Side-chain preferences of a minibinder against a STAS domain protein

The target is a STAS domain protein from Mycobacteriaceae, with the sequence: MASRRRYEHAVRLTCHWPTASVAVISAHGAIDASNAGRMTDHAVAHVSRCRALVLDLRDLNFFGTEGFSALHRVSVSCARIGTRWAVVPGAAVTRVLRVCGPQCSLPTAHTVEAASATFADLPVRPPH

The starting minibinder has the sequence: NPEIKQLIKVLKIIYKALKRKLKKLKNKELVKYLDDSFNSVISELQKDNLDSEEKERLVNKLLKILNKFIDAVEELEEKQSQ

Backbone model:
Amino acid sequence: MASRRRYEHAVRLTCHWPTASVAVISAHGAIDASNAGRMTDHAVAHVSRCRALVLDLRDLNFFGTEGFSALHRVSVSCARIGTRWAVVPGAAVTRVLRVCGPQCSLPTAHTVEAASATFADLPVRPPH
Amino acid sequence: NPEIKQLIKVLKIIYKALKRKLKKLKNKELVKYLDDSFNSVISELQKDNLDSEEKERLVNKLLKILNKFIDAVEELEEKQSQ
């Protein structure tokens, strides 16, 4: 039990809905190979249920290319379904985006409030 | 698998960005190491009849290579700003 906790990078994922159309997923801790799939699965589960998805990554203390790969998979899911999305990066995510340059740019906002304001007038997604 | 193909395309973009940064930092040795390690795995990914487990393993190798070189570029850029 304890050795398993030391082996896994802890990530904590929470979700809240500032409006009926906008979901905000917050991640705390570290995203690496051991848990990037969990972040992807959690985010993708929301894509068809909202008009906009905000990933609040400000509180990550580590973010590797596995996390960037996970964000790319979320991007593909959002584009396929027609769901809008944005990332609120912190220092860890910004480090990777800076290396990648403009070709790898993700839709970003400085704050959750700014991202949510961009999506404020979206109607609730109809069921199927 | 179109999702894996699109991911590899994105990983190649990161590889090219890292290569440009290492060239600007004039580190020929790390450029060669990046090229050799990344392209070796790309060559393995081009083999026929890979099952999905092996493809995932090779993609994870690419991700790990790129992590190491992101760290290296960041460290070198910090030294030059001192």

All structures, and all judgments of how a change affects binding, are computed rather than measured.

The first trial changes binder Val10 to His, Ile13 to Leu, Leu63 to Asn and Ile70 to Glu, and predicted affinity falls sharply. Originally, Val10 rests on target Phe68, Leu63 on target Thr65, Glu66 and Ser69, and Ile70 on target Val99. The variant cannot be placed reliably, perhaps because these nonpolar side chains all become polar.

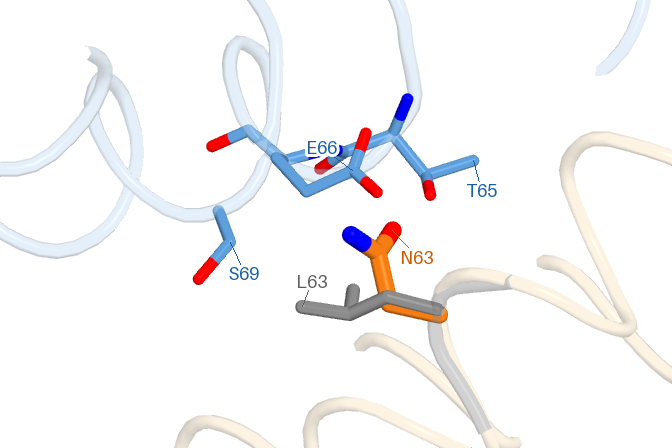
Leu63 to Asn, overlaid on the earlier pose near target Thr65, Glu66 and Ser69, with the old side chain gray, the new orange and target residues blue. These views use one predicted model apiece and draw its polar contacts as dashes; a bond that most other predictions lack is treated as absent in the text.

Changing Ile70 to Asp alone is expected to reduce affinity greatly. No dependable complex emerges. This position on the binder's third helix faces target Val99, and burying a carboxylate against that hydrocarbon would probably strip away its water without compensation.

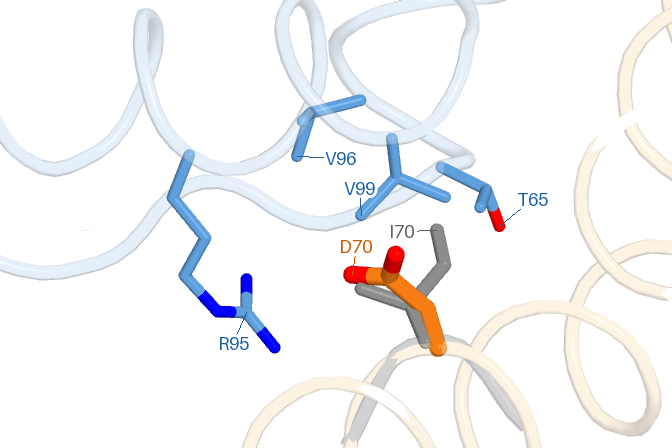
Ile70 to Asp, overlaid on the earlier pose near target Val96 and Val99.

With Leu18 to Met, in the binder's first helix, predicted binding is essentially unchanged. Either side chain lies against target Val99, suggesting that methionine fills the same nonpolar role. Binder Ile70 also gains contact with target Val96, but the change is not kept.

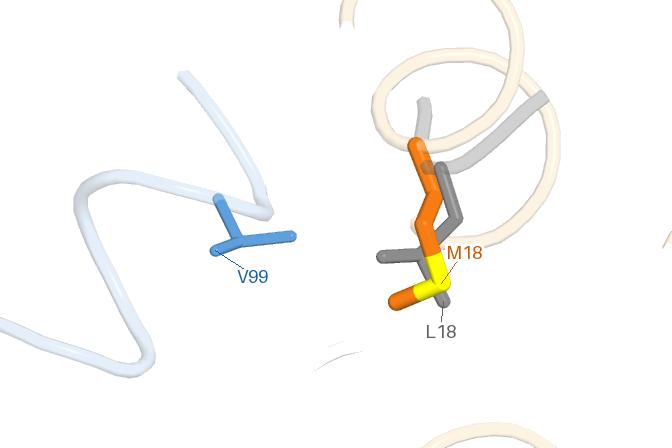
Leu18 to Met beside target Val99.

Ile13 to Trp leaves predicted affinity about level. Isoleucine only grazes target Gln103 and Cys104, while tryptophan settles against Gln103. Extra bulk on this loop seems insufficient in itself, and isoleucine stays.

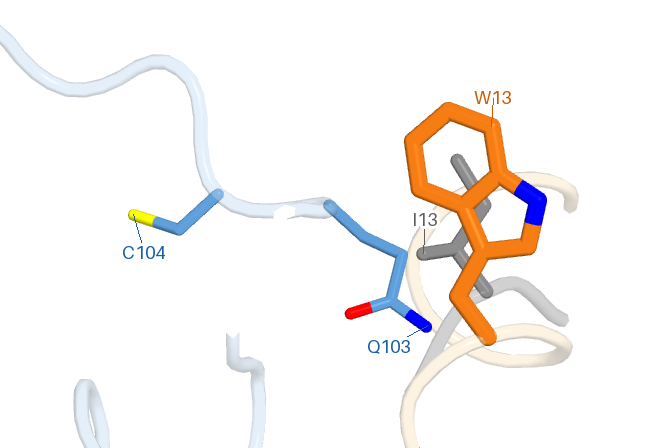
Ile13 to Trp beside target Gln103 and Cys104.

The next trial combines Glu3 to Leu, Asn67 to Arg, Ile70 to Met and Glu74 to Gln, and predicted binding is greatly reduced. Asn67 had hydrogen-bonded to target Thr65 and Glu66, and Glu74 had formed a salt bridge with target Arg95. Disrupting these polar pairings could be responsible, but without a trustworthy model of the complex the cause is uncertain.

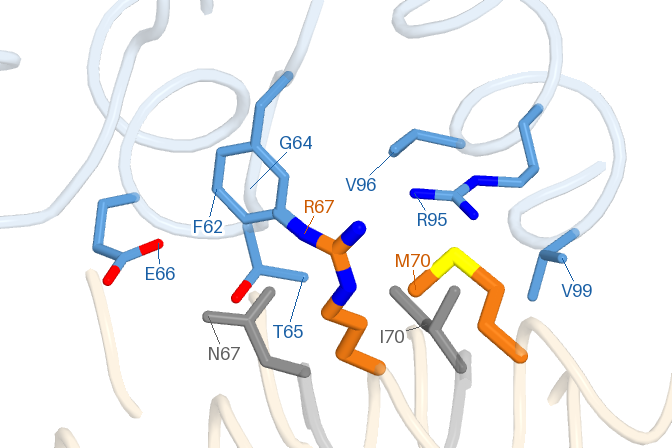
Asn67 to Arg and Ile70 to Met near target Thr65, Glu66, Arg95 and Val99.

Together, Val10 to Ala, Ala17 to Arg and Leu18 to Tyr are expected to hurt severely. The binder's position becomes uncertain. Alanine offers less surface to target Phe68, while arginine and tyrosine may crowd the area around target Val99; these effects cannot be separated.

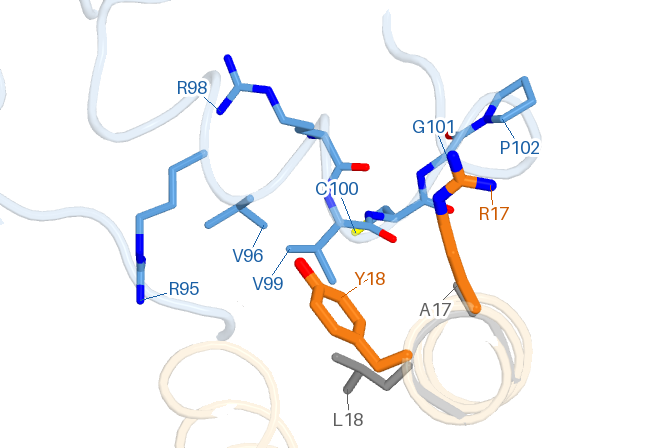
Ala17 to Arg and Leu18 to Tyr, overlaid on the earlier pose near target Val99 and Cys100.

Changing Ile70 to Glu by itself makes predicted affinity fall steeply. As with aspartate, no credible bound arrangement results, so a longer acid appears no better suited to target Val99. This change alone could account for the first trial's loss.

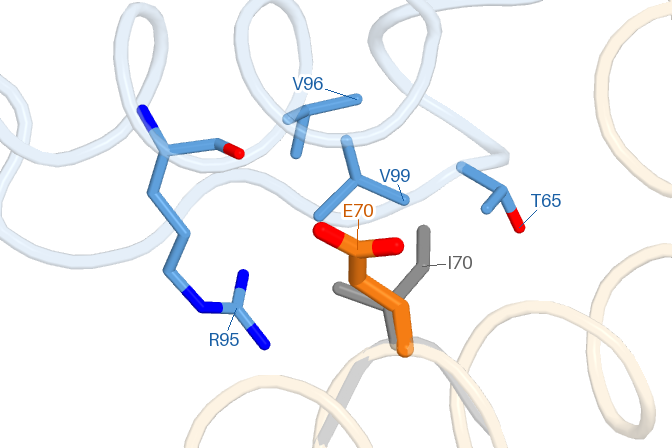
Ile70 to Glu, overlaid on the earlier pose near target Val96 and Val99.

Asn67 to Tyr is expected to reduce affinity. Tyrosine lies against target Thr65 and Val96 and bonds to the backbone of target Phe63, but gives up asparagine's hydrogen bonds to Thr65 and Glu66. Binder Leu63 also loses its backbone bond to target Thr65. A compact amide apparently fits this polar spot better than a large ring.

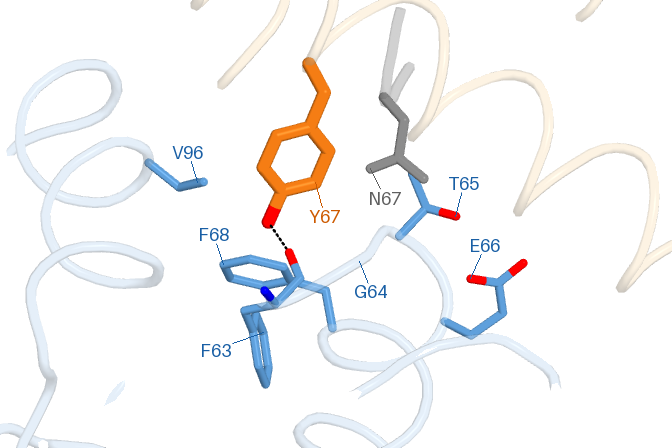
Asn67 to Tyr among target Phe63, Thr65, Glu66 and Val96.

With Ala17 to Met, predicted affinity rises. Alanine brushes target Val99 and Cys100, and methionine still only brushes Val99, so the contacts do not explain the gain, although a longer nonpolar side chain plausibly suits this patch. The variant replaces the starting sequence as the best design so far.

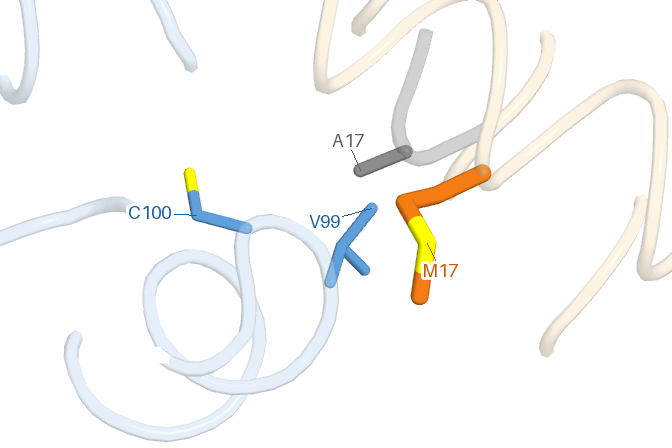
Ala17 to Met beside target Val99 and Cys100.

Adding Ile8 to Leu, Leu63 to Phe and Glu74 to Asp reduces predicted binding. Position 8 makes no lasting target contact in either form, and Phe63 keeps leucine's partners. The shorter Asp74 still touches target Arg95, but its salt bridge moves to target Arg98. None of these changes is kept.

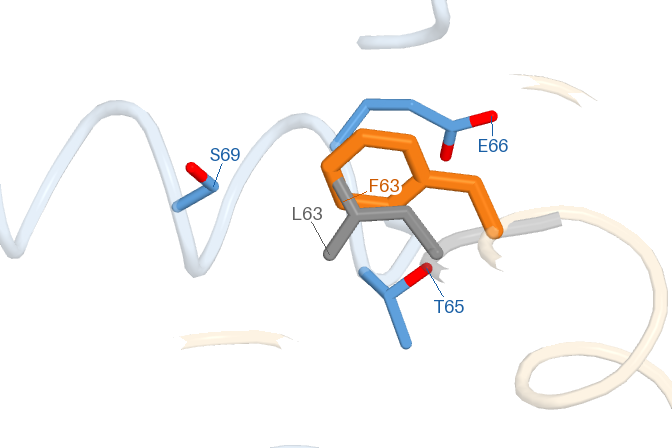
Leu63 to Phe against target Thr65, Glu66 and Ser69.

On its own, Leu63 to Phe is expected to hurt, so it could explain the preceding result. Its own partners persist, but in both trials binder Val10 and Ile14 gain contacts, while Glu3 leaves target Val76 and Leu7 leaves target Ser69 and His72. The larger ring may alter how the first helix sits.

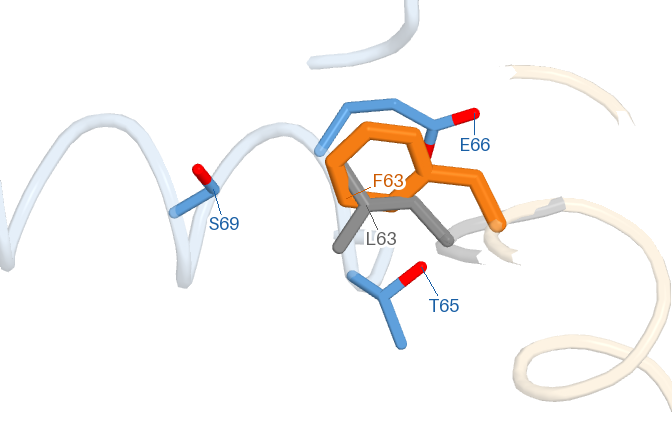
Leu63 to Phe as a single change, with target Thr65, Glu66 and Ser69.

For Gln6 to Phe, predicted binding is much reduced. The ring retains glutamine's contact with target His72 and reaches target Val76. However, binder Glu3 loses Val76, binder Leu7 loses His72, and the salt bridge from binder Glu56 to target Arg73 disappears. These losses may outweigh the new packing in this setting.

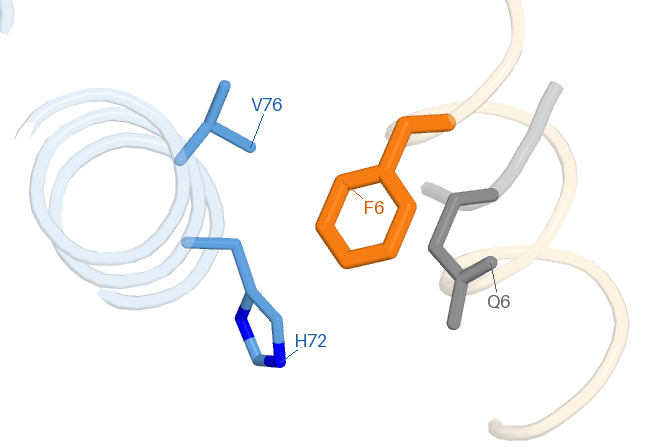
Gln6 to Phe beside target His72 and Val76.

Ile13 to Ala is expected to make little difference. Both side chains contact target Gln103, which suggests that isoleucine's extra carbons contribute little. The best design so far still carries only the Met17 change.

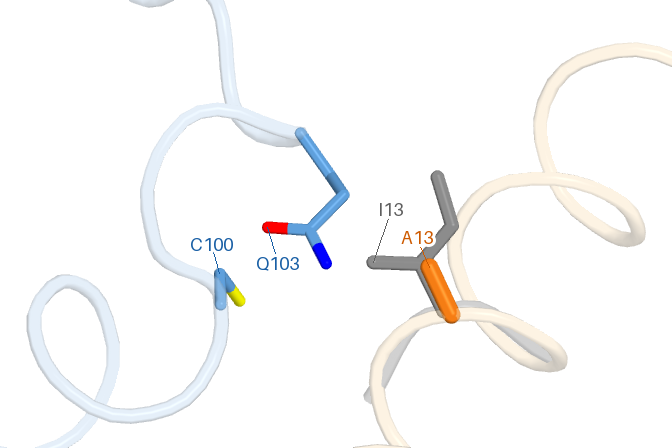
Ile13 to Ala near target Cys100 and Gln103.

When Glu3 to Ala, Ile13 to Val and Asn67 to Leu are combined, predicted affinity falls a long way. The complex cannot be modelled with confidence. Leucine's side chain cannot reproduce asparagine's hydrogen bonds to target Thr65 and Glu66, making it a likely but unproven cause.

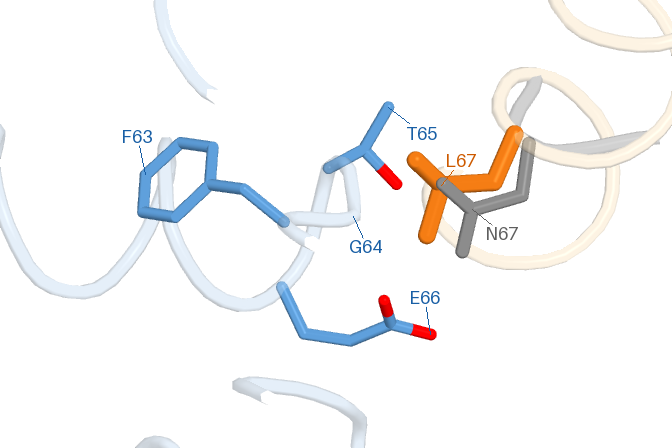
Asn67 to Leu, overlaid on the earlier pose near target Thr65 and Glu66.

Together, Gln6 to Phe, Ile13 to Tyr and Leu63 to Phe are expected to enhance affinity greatly. Where isoleucine met only target Gln103, Tyr13 also fits against target Phe68, Cys100 and Cys104 and hydrogen-bonds to the backbone of both cysteines. Phe6 spans target His72, Arg73 and Val76, while Phe63 stays on target Thr65, Glu66 and Ser69.

Each phenylalanine was unfavorable alone, so tyrosine, a ring tipped with a hydroxyl that tryptophan and alanine lack, is an attractive explanation. It is not tested alone, however, and the changes may depend on one another. All three pass into the best design so far.

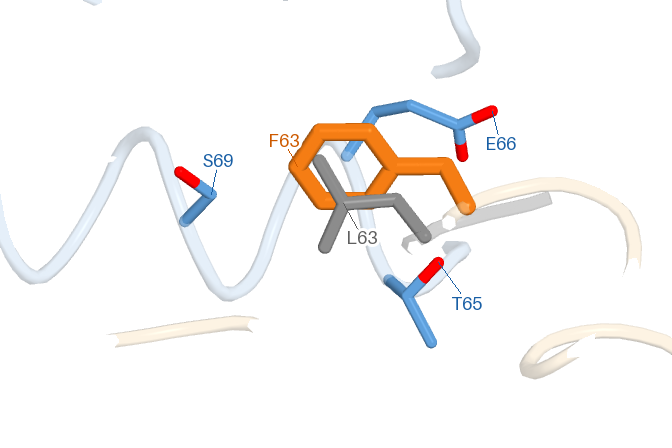
Leu63 to Phe in the combined variant, with target Thr65, Glu66 and Ser69.

With Tyr13 to Leu, Leu18 to Val and Ile70 to Ala, predicted binding is severely reduced. No reliable placement is found. Leucine lacks tyrosine's hydroxyl for bonding to the target backbone, and the smaller residues at 18 and 70 probably leave gaps around target Val99 and Val96.

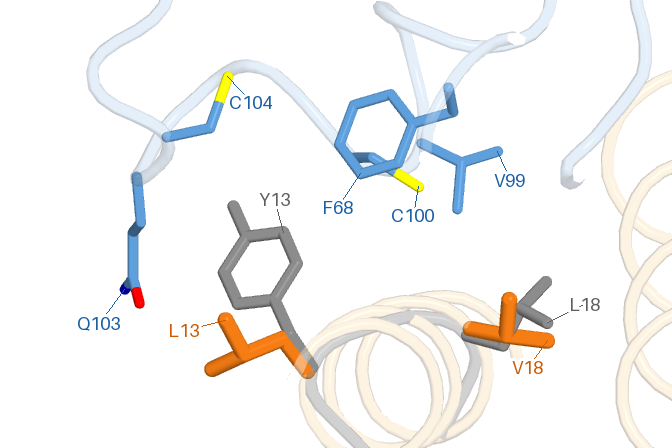
Tyr13 to Leu and Leu18 to Val, overlaid on the earlier pose near target Phe68, Val99, Cys100 and Cys104.

The set of Phe6 to Val, Val10 to Tyr, Ile14 to Arg and Glu77 to Asp brings a large fall in predicted affinity. Val10 and Ile14 had both nestled against target Phe68, where a bulky ring and a charge may fit poorly. The bound arrangement is unresolved, and disturbing Phe6's packing or Glu77's salt bridge with target Arg98 could also matter.

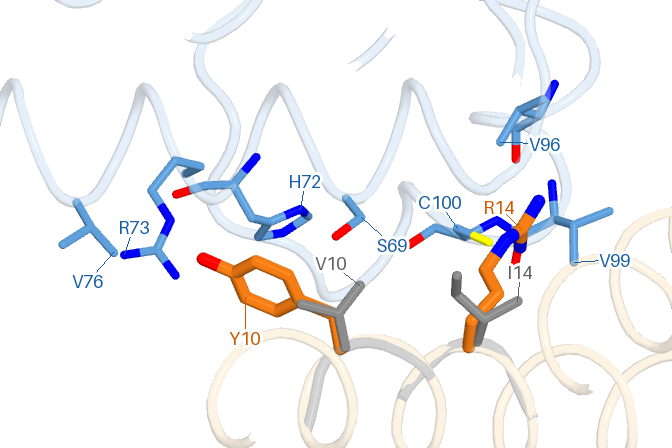
Val10 to Tyr and Ile14 to Arg, overlaid on the earlier pose near target Ser69, His72, Val99 and Cys100.

The set of Leu7 to Lys, Lys16 to Arg, Asp36 to Ser and Lys68 to Arg is expected to help. Binder position 7 only skims target Ser69 before and after, and the others have no persistent target partner, so the contacts leave the gain unexplained. All four changes are carried forward.

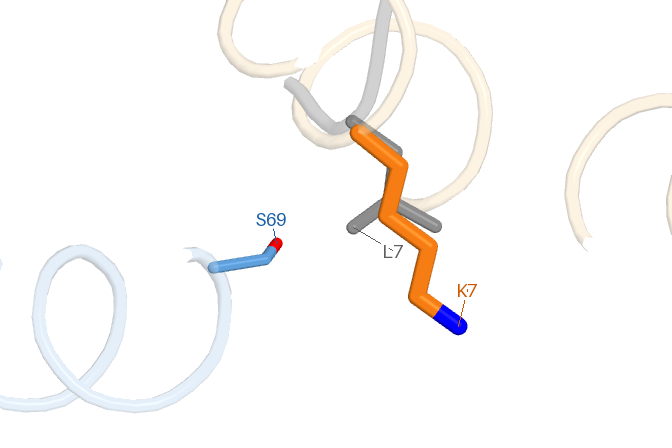
Leu7 to Lys beside target Ser69.

Combining Ile14 to Val, Asn67 to Gln, Glu74 to Gln and Glu77 to Ala lowers predicted affinity. Val14 no longer reaches target Thr65, and Gln67 keeps only the bond to that residue's backbone. Neutral Gln74 still touches target Arg95, but the salt bridges to it from binder positions 74 and 71 vanish, and Ala77 loses a faint contact with target Arg98. Several modest losses may add up, and the changes are dropped.

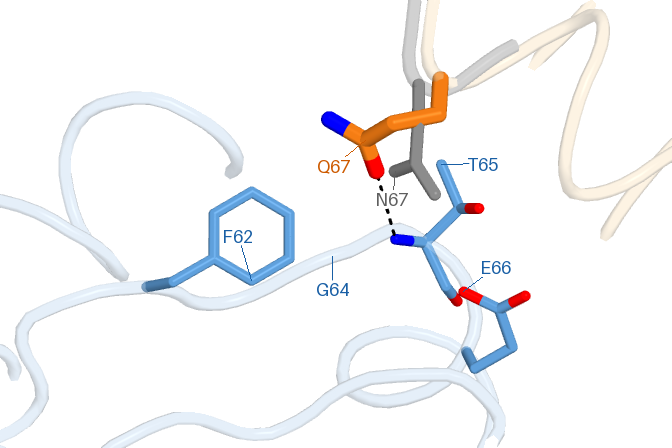
Asn67 to Gln near target Gly64, Thr65 and Glu66.

The best design overall, with predicted binding far better than at the start, carries Phe6, Lys7, Tyr13, Arg16, Met17, Ser36, Phe63 and Arg68: NPEIKFKIKVLKYIYRMLKRKLKKLKNKELVKYLDSSFNSVISELQKDNLDSEEKERLVNKLFKILNRFIDAVEELEEKQSQ

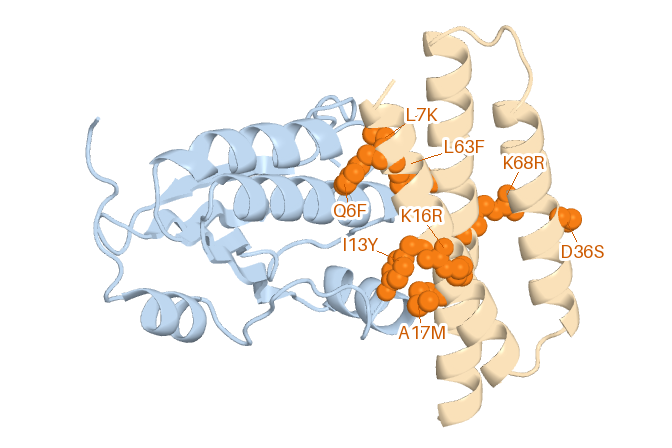
The final complex, with the target pale blue, the binder pale orange and side chains that differ from the start as orange spheres.

Against this target, the predictions favor a nonpolar face formed by the binder's first and third helices. Val10 and Ile14 cover target Phe68, while Met17, Leu18, Ile70 and Val73 gather around target Val99. Tyr13 adds both packing and hydrogen bonds at target Cys100 and Cys104. Phenylalanines at binder positions 6 and 63 are favored together with that tyrosine, but not singly without it.

The favored polar residues are Asn67, bonded to target Thr65 and Glu66, and the acids Asp71 and Glu74, paired with target Arg95. The predictions argue most directly against an acid at binder position 70 or tyrosine at 67. With less certainty, because the evidence comes from combined changes, they also discourage shrinking the central nonpolar side chains, introducing charge among them, or neutralizing Glu74.